# Editing a minibinder against an antitoxin domain

The starting design is a 77-residue minibinder that sets three helices against its target, an antitoxin Xre/MbcA/ParS-like toxin-binding domain-containing protein from Hyphomicrobiales. All structures and binding outcomes here are computed, not measured.

Target sequence: MSELLHQAAPDQTARLEARSVDQLEAFGFTRDEIYRLVAPRRTLARRAANNEPLTLTESDSLRRVIRICETANRIFGDWGRAEGWLRDACPALNGVVPIALLESETGARLVEDELLRIEHGIFL

Starting design: RSARQRLLSNSENYEELKRLVRRGVEEGRSEEEIVEAGLQFYIERMEVELSEEEAEIARSRLRELVNWYEGELEAAQ

The predicted pose of the binder on its target:
Amino acid sequence: MSELLHQAAPDQTARLEARSVDQLEAFGFTRDEIYRLVAPRRTLARRAANNEPLTLTESDSLRRVIRICETANRIFGDWGRAEGWLRDACPALNGVVPIALLESETGARLVEDELLRIEHGIFL
Amino acid sequence: RSARQRLLSNSENYEELKRLVRRGVEEGRSEEEIVEAGLQFYIERMEVELSEEEAEIARSRLRELVNWYEGELEAAQ
Repeated sequence: MSELLHQAAPDQTARLEARSVDQLEAFGFTRDEIYRLVAPRRTLARRAANNEPLTLTESDSLRRVIRICETANRIFGDWGRAEGWLRDACPALNGVVPIALLESETGARLVEDELLRIEHGIFL
Repeated sequence: RSARQRLLSNSENYEELKRLVRRGVEEGRSEEEIVEAGLQFYIERMEVELSEEEAEIARSRLRELVNWYEGELEAAQ
């Protein structure tokens, strides 16, 4: 794999390095959560051992989770509040915890839609 | 006011509304009292006027929130 993946112009379709999942630890995700959100433990271990990048699908998942965390952080003003929201059961999402919804593209869109409603004061 | 300042105010009002409803449930207030207090809070803090239809939608959503916190309180016991 060429180094161009690390040096390419910003682009939402680039394959990310396997170690990029470590960014989620800064947001307080456990390894088990990372495995459910991005790729299983055995898969990530193999990619790291072989110096392989994430697949496009895995990279898209990682970018989506990071984007949602950054969006929540901006909307709530600090990560403590944002993380609290992401980890509490959410009545507007039928009592589902938002972080669990991030495992699918459809669930992530539901979380983003609710964040947008909060951002614009449209929560009743 | 700046978009960032407005966004923080909205998220703060969102969290405060949830706390108001949760507190009312914990204090044993009736659903009707909690719903009307929540609606008044929303109107004042968000500086909105609601049509009768919009107000009824908001009340319905507040009842769902009350039911949610009632269930949460029971599960914690």

On binder helix 1, Ser11, Tyr14 and Glu15 gather around the target's Phe76, while Leu7 and Asn10 meet its Glu119. The binder's Leu17, Tyr42, Met46, Arg61 and Leu62 surround the target's tail, Gly121 to Leu124. On helix 3, Leu65 and Trp68 rest against the target loop containing Pro91.

Every edit is made in the binder, and each mutant is compared with the baseline, the best design so far.

## Tyr14 to Met

What would you anticipate from methionine in place of Tyr14? A large decline in predicted binding. Tyr14 lies against the target's Phe76, Trp85, Ile118 and Phe123 and hydrogen-bonds to Trp85. The mutant has no reliable bound arrangement, probably because flexible methionine replaces neither the ring nor its hydroxyl.

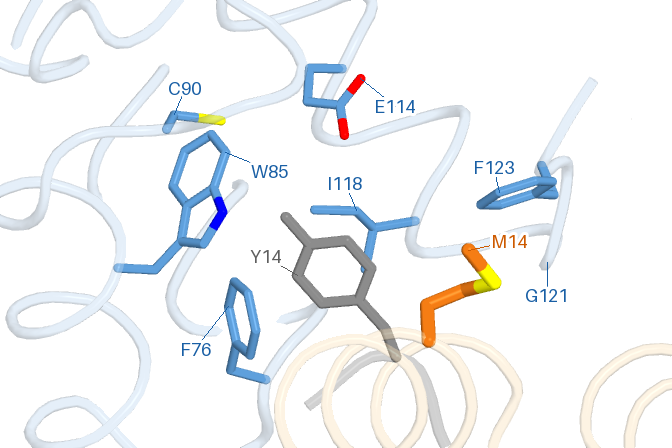
Methionine (orange) in place of Tyr14 (gray), with target residues including Phe76, Trp85 and Phe123 (blue). The close-ups each come from a single predicted structure, whose polar contacts are dashed; the text goes by what most predictions agree on, which may be fewer bonds.

## Leu7 to Arg, Tyr42 to Phe

Might arginine in place of Leu7, with phenylalanine in place of Tyr42, weaken binding? No; predicted binding is similar, and the baseline stays. Arg7 gives up leucine's contact with target Glu119. On helix 2, Phe42 loses the hydrogen bond to the target's Gly121 backbone but still meets Phe123 and Leu124, suggesting that bond is dispensable.

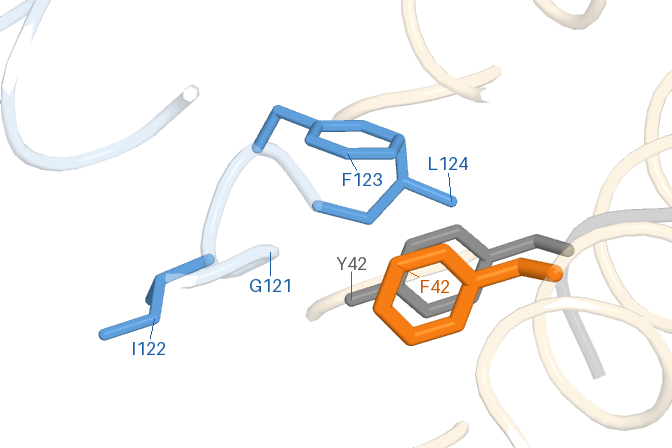
Phenylalanine in place of Tyr42, with target Gly121 to Leu124.

## Trp68 to Thr

Is threonine in place of Trp68 likely to harm binding? Yes, severe harm is predicted. Tryptophan covers Ala89, Pro91 and Gly95 of the target loop. Small, polar threonine presumably cannot span that surface, and the binder's placement becomes uncertain.

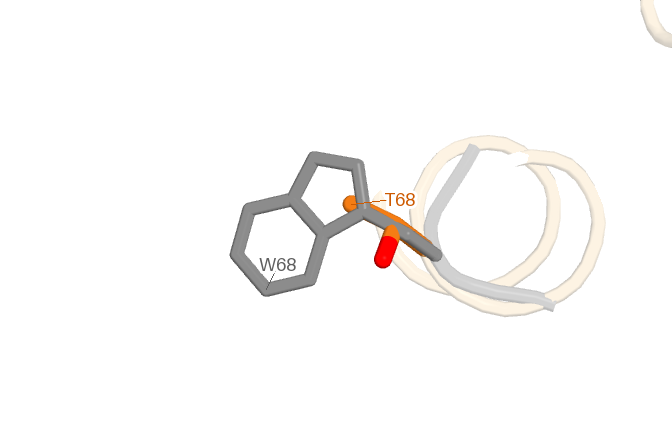
Threonine in place of Trp68, with the old binder overlaid on the new pose.

## Leu8 to Phe, Leu62 to Arg

Is binding preserved with phenylalanine in place of Leu8 and arginine in place of Leu62? No, it is predicted to fall sharply. Leu8 only grazes target Arg74 to Gly77, whereas Leu62, on helix 3, presses against target Leu124. A charge beside that leucine may be costly, but no dependable complex emerges and neither edit is tested alone.

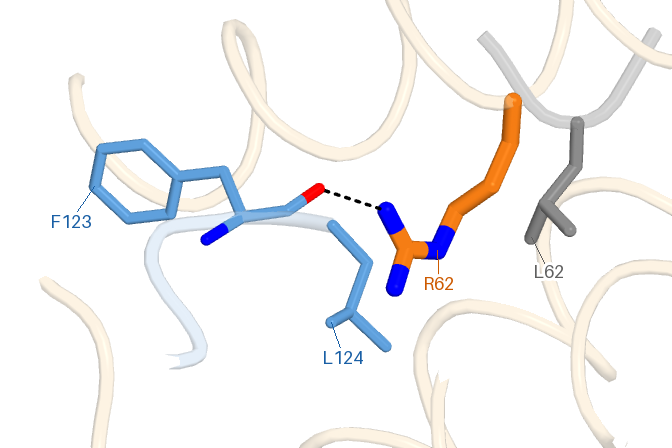
Arginine in place of Leu62, with target Phe123 and Leu124.

## Leu7 to Ala, Tyr42 to Trp

Does alanine in place of Leu7, with tryptophan in place of Tyr42, improve binding? No, modelled binding stays about the same, and neither is kept. Ala7 only brushes target Ile75 and Glu119. Trp42 holds target Phe123 but loses Leu124 and the Gly121 hydrogen bond, while binder Met46 leaves Phe123. Position 42 seems tolerant of different aromatic rings.

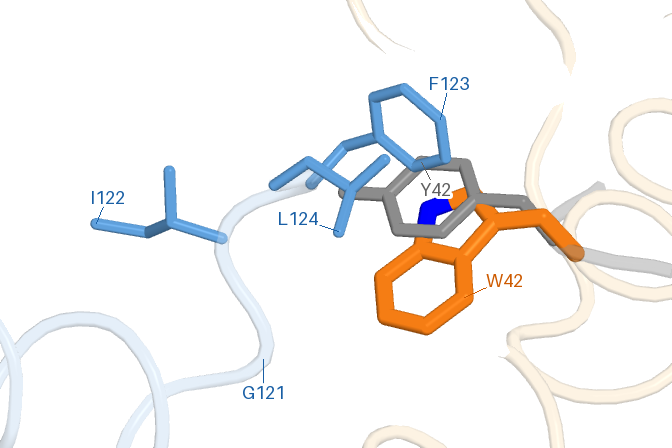
Tryptophan in place of Tyr42, with target Gly121 to Leu124.

## Leu8 to Phe, Asn13 to Trp

With phenylalanine in place of Leu8 and tryptophan in place of Asn13, does the mutant bind more tightly than the baseline? No; predicted binding is far weaker. Both original residues skim the interface, Leu8 near target Phe76 and Asn13 near target Phe123. Large rings might crowd helix 1's approach, but without a trustworthy pose the cause stays open.

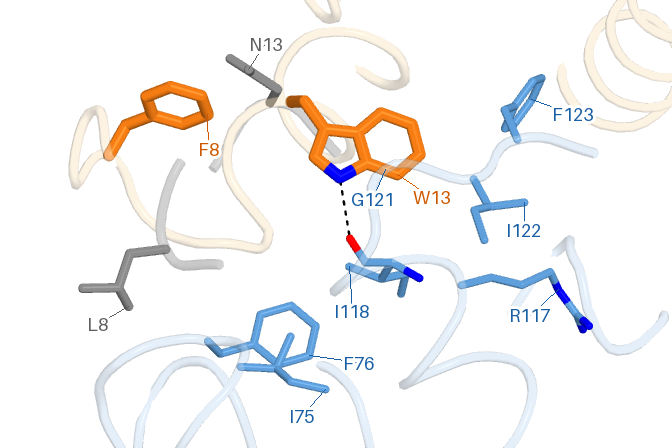
Tryptophan in place of Asn13 and phenylalanine in place of Leu8, with target Ile75, Phe76 and Phe123.

## Ser11 to Asn, Trp68 to Gln

What would you expect from asparagine in place of Ser11 and glutamine in place of Trp68? A steep predicted decline. Ser11 hydrogen-bonds to the target's Ile75 backbone and touches Phe76, while Trp68 covers the target's Pro91 loop. The mutant cannot be placed reliably. Losing the ring may be enough, as with threonine, though Asn11 could contribute.

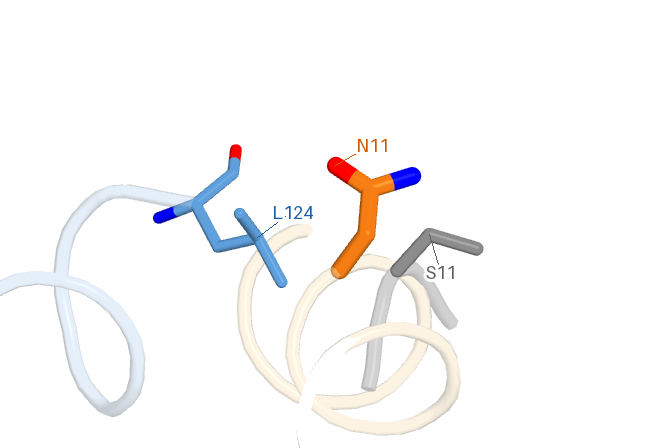
Asparagine in place of Ser11, with target Leu124 and the old binder overlaid on the new pose.

## Ser11 to Trp, Tyr14 to Trp

Might tryptophan in place of both Ser11 and Tyr14 make binding poorer? Yes, much poorer binding is expected. Serine and tyrosine sit a helical turn apart, and both touch target Phe76. No convincing complex forms, perhaps because two bulky indoles cannot share that space.

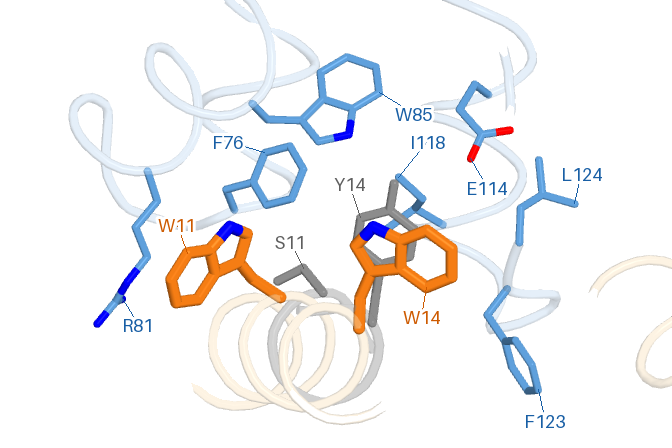
Tryptophan in place of Ser11 and Tyr14, with target Phe76, Trp85 and Phe123.

## Tyr14 to Ala, Tyr42 to Trp

Is alanine in place of Tyr14, with tryptophan in place of Tyr42, likely to be harmful? Yes, very harmful to predicted binding, leaving the pose unsettled. Tyr14 bridges target Trp85 and Phe123, a span alanine cannot cover. Since Trp42 is tolerated against the target's tail in an earlier mutant, Ala14 is the likelier cause.

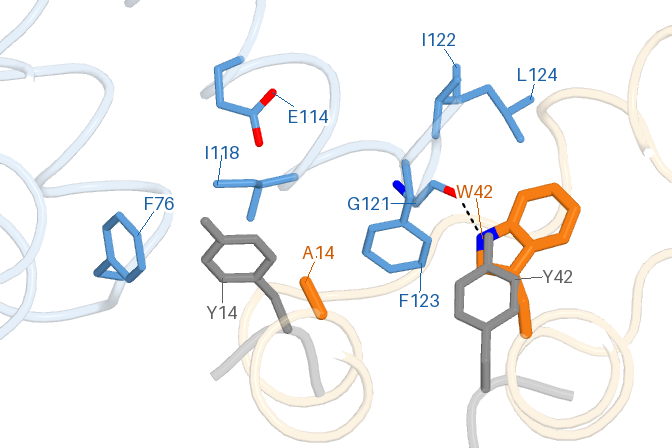
Tryptophan in place of Tyr42 and alanine in place of Tyr14, with target Phe76, Ile118 and Phe123.

## Trp68 to Phe

Is binding preserved with phenylalanine in place of Trp68? Preserved and improved, by prediction, so Phe68 enters the baseline. Both rings touch target Ala89, Pro91 and Gly95, so the contacts alone do not explain the gain. A compact, wholly nonpolar ring may fit the loop more comfortably.

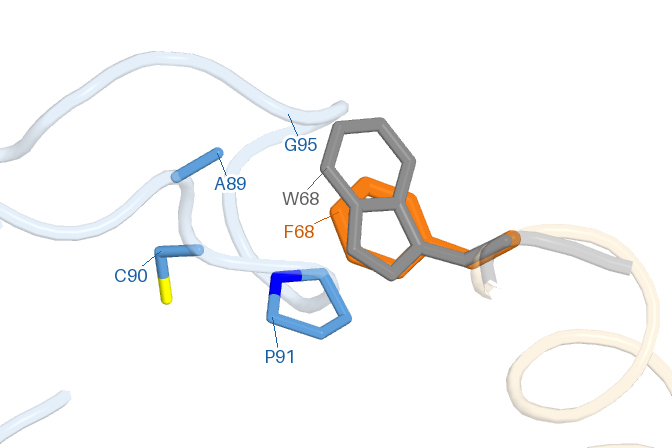
Phenylalanine in place of Trp68, with target Ala89, Pro91 and Gly95.

## Tyr14 to Ala, Phe68 to Tyr

Does alanine in place of Tyr14, with tyrosine in place of Phe68, help binding? No, the mutant is computed to bind far worse, with no clear placement. It removes the ring beside target Trp85 and adds a hydroxyl at the target's Pro91 loop. Earlier results point to Ala14, though Tyr68 may share the blame.

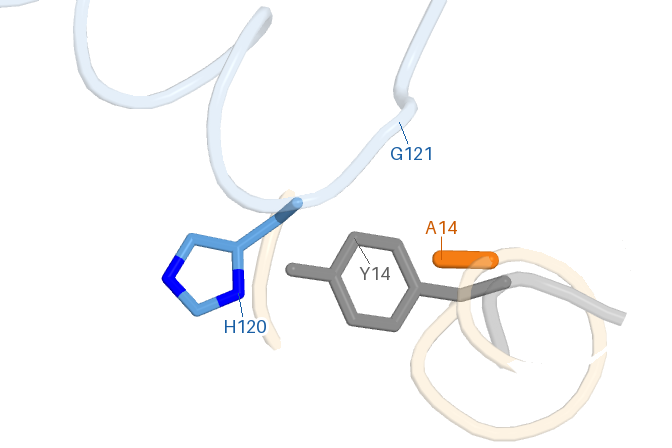
Alanine in place of Tyr14, with target His120 and Gly121 and the old binder overlaid on the new pose.

## Glu15 to Phe, Glu72 to Arg

With phenylalanine in place of Glu15 and arginine in place of Glu72, is binding tighter than the baseline's? Yes, it is predicted to be tighter, and both edits carry forward. Glu15 touches only target Phe76, whereas Phe15 also reaches Arg81 and Trp85. On helix 3, Glu72 hardly meets target Ala89, but Arg72 forms a salt bridge with target Asp88. Binder Phe68 loses contact with target Gly95. The broader packing, the charge pair or both could explain the gain.

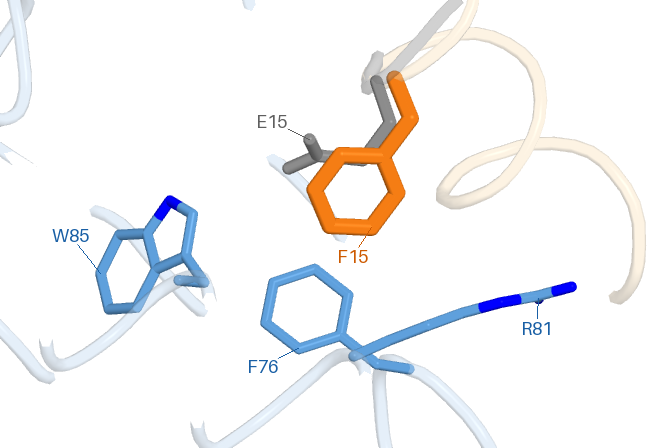
Phenylalanine in place of Glu15, with target Phe76, Arg81 and Trp85.

## Ser11 to Glu

If you tried glutamate in place of Ser11, what would you anticipate? A decline in computed binding. Glu11 still lies against target Ile75 and Phe76 but loses serine's backbone hydrogen bond. The likely cost is a charged group held beside two nonpolar side chains.

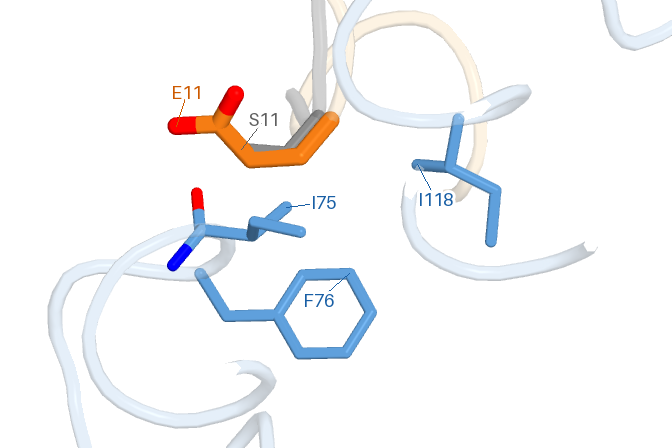
Glutamate in place of Ser11, with target Ile75, Phe76 and Ile118.

## Glu12 to Asp, Tyr42 to Arg

Might aspartate in place of Glu12, with arginine in place of Tyr42, weaken binding? Yes, poorer binding is expected. Either acid at position 12 forms a salt bridge with target Arg81. Arg42 keeps target Leu124 and bonds to its backbone, but abandons Gly121 and Phe123. Binder Arg61 loses its hydrogen bond to Leu124 and binder Leu62 its packing there, although Leu7 gains contact with target Glu119. The disturbed hold on the tail seems the likelier cause.

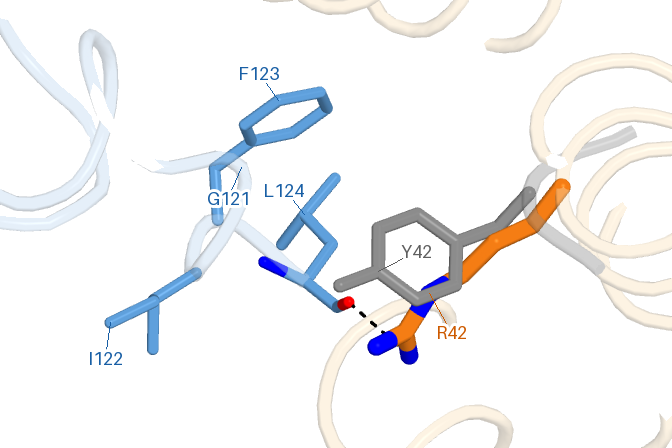
Arginine in place of Tyr42, with target Gly121 to Leu124.

## Phe15 to Val, Ala58 to Leu

Is binding preserved with valine in place of Phe15 and leucine in place of Ala58? No, predicted binding is reduced. Val15 retains target Phe76 but falls short of Arg81 and Trp85. On helix 3, Ala58 grazes target Leu124, while Leu58 finds no lasting partner, and binder Tyr42 also loses Leu124. Either loss of packing could matter.

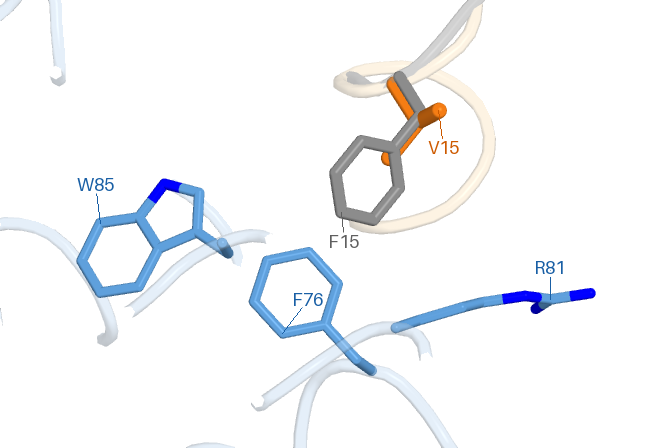
Valine in place of Phe15, with target Phe76, Arg81 and Trp85.

## Asn10 to Phe, Tyr42 to Trp

Is phenylalanine in place of Asn10, with tryptophan in place of Tyr42, likely to hurt? Yes, a large loss of binding is predicted, with no well-defined complex. Asn10 and Tyr42 hydrogen-bond to the target backbone at Glu119 and Gly121, respectively. Replacing both with bulkier groups may unseat this stretch.

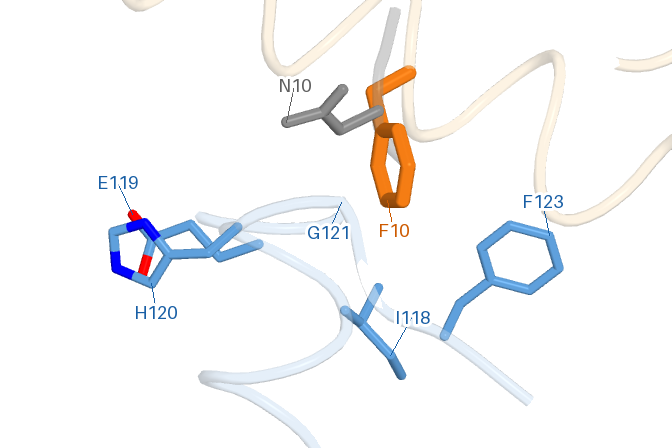
Phenylalanine in place of Asn10, with target Glu119, Gly121 and Phe123.

## Ser11 to Val, Arg45 to Lys

Does valine in place of Ser11, with lysine in place of Arg45, improve binding? Yes, predicted binding goes up, and both join the baseline. Val11 gives up serine's hydrogen bond but stays against target Ile75 and Phe76. Binder Leu7 gains target Glu119, while binder Phe15 loses target Trp85. Neither residue at position 45, on helix 2, steadily touches the target, so valine's nonpolar fit is the more plausible cause, though it is not isolated.

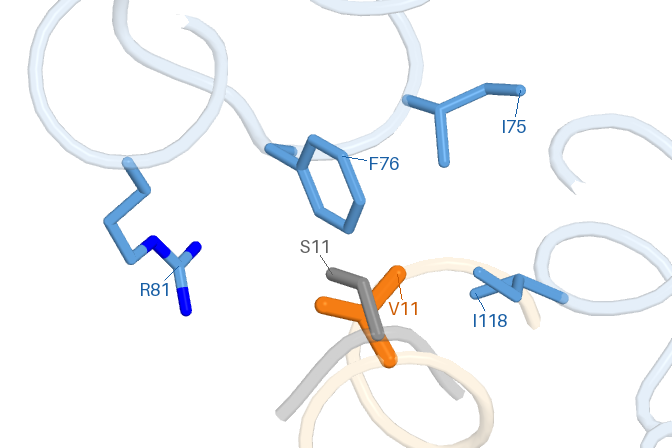
Valine in place of Ser11, with target Ile75, Phe76 and Ile118.

## Phe68 to Tyr, Arg72 to Lys

With tyrosine in place of Phe68 and lysine in place of Arg72, does the mutant bind more tightly? No; modelled binding is weaker. Tyr68 keeps target Ala89 and hydrogen-bonds to Asp88 but leaves Pro91, while Lys72 loses arginine's salt bridge to Asp88. Binder Leu7 and Asn10 gain contact with target His120, apparently too little to compensate.

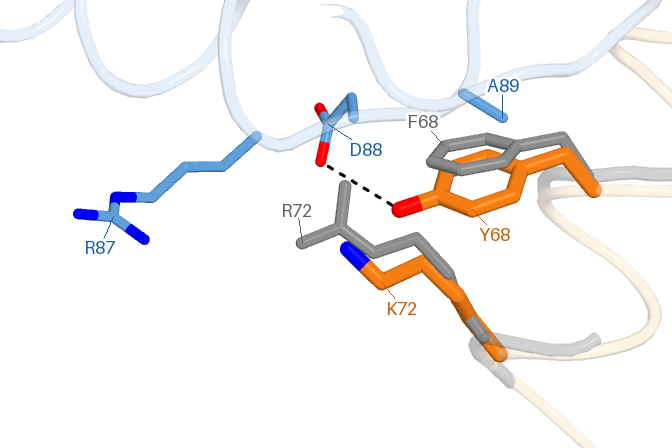
Tyrosine in place of Phe68 and lysine in place of Arg72, with target Arg87 to Ala89 and the old binder overlaid on the new pose.

## Asn10 to Phe, Tyr69 to Phe

What would you expect from phenylalanine in place of both Asn10 and Tyr69? A predicted decline. Phe10 keeps target Gly121 and adds His120, but loses the hydrogen bond to the Glu119 backbone. Position 69, on helix 3, makes no consistent target contact with either ring, so the missing bond is the likelier explanation.

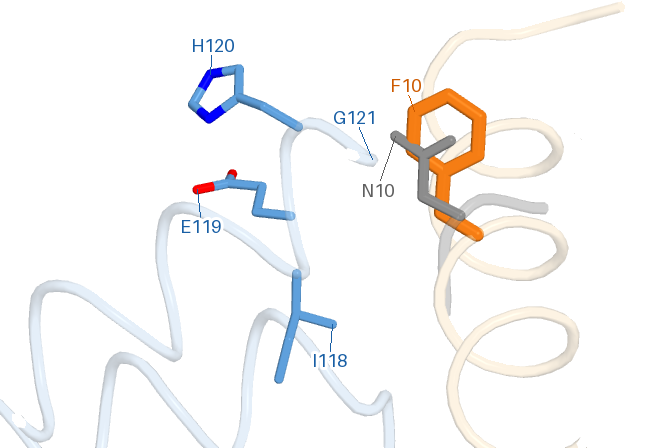
Phenylalanine in place of Asn10, with target Ile118 to Gly121.

## The final design and what the target wants

The best design has valine in place of Ser11, phenylalanine in place of Glu15 and Trp68, lysine in place of Arg45, and arginine in place of Glu72. It is predicted to bind far better than the start.

Final design: RSARQRLLSNVENYFELKRLVRRGVEEGRSEEEIVEAGLQFYIEKMEVELSEEEAEIARSRLRELVNFYEGRLEAAQ

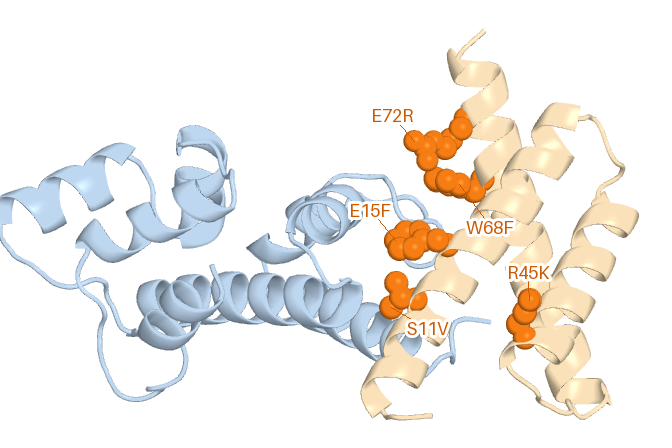
The final complex, with the target pale blue, the binder pale orange and side chains that differ from the start as orange spheres.

On helix 1, the predictions favor tyrosine at 14, against target Trp85, Ile118 and Phe123. Paired edits also support compact, nonpolar valine at 11 and phenylalanine at 15, both beside target Phe76, and asparagine at 10 to bond to the target backbone.

At the target's tail, they favor an aromatic ring at binder position 42 and keeping Leu62. At its loop, they favor binder Phe68 against Pro91 and, more tentatively, Arg72 paired with target Asp88. Binder position 7 appears forgiving.

The predictions argue most clearly against removing the rings at 14 and 68, and also against glutamate at 11. With less certainty, since these edits come in pairs, they discourage arginine at 42 or 62, tyrosine at 68, and bulky rings at 8, 10, 11 or 13.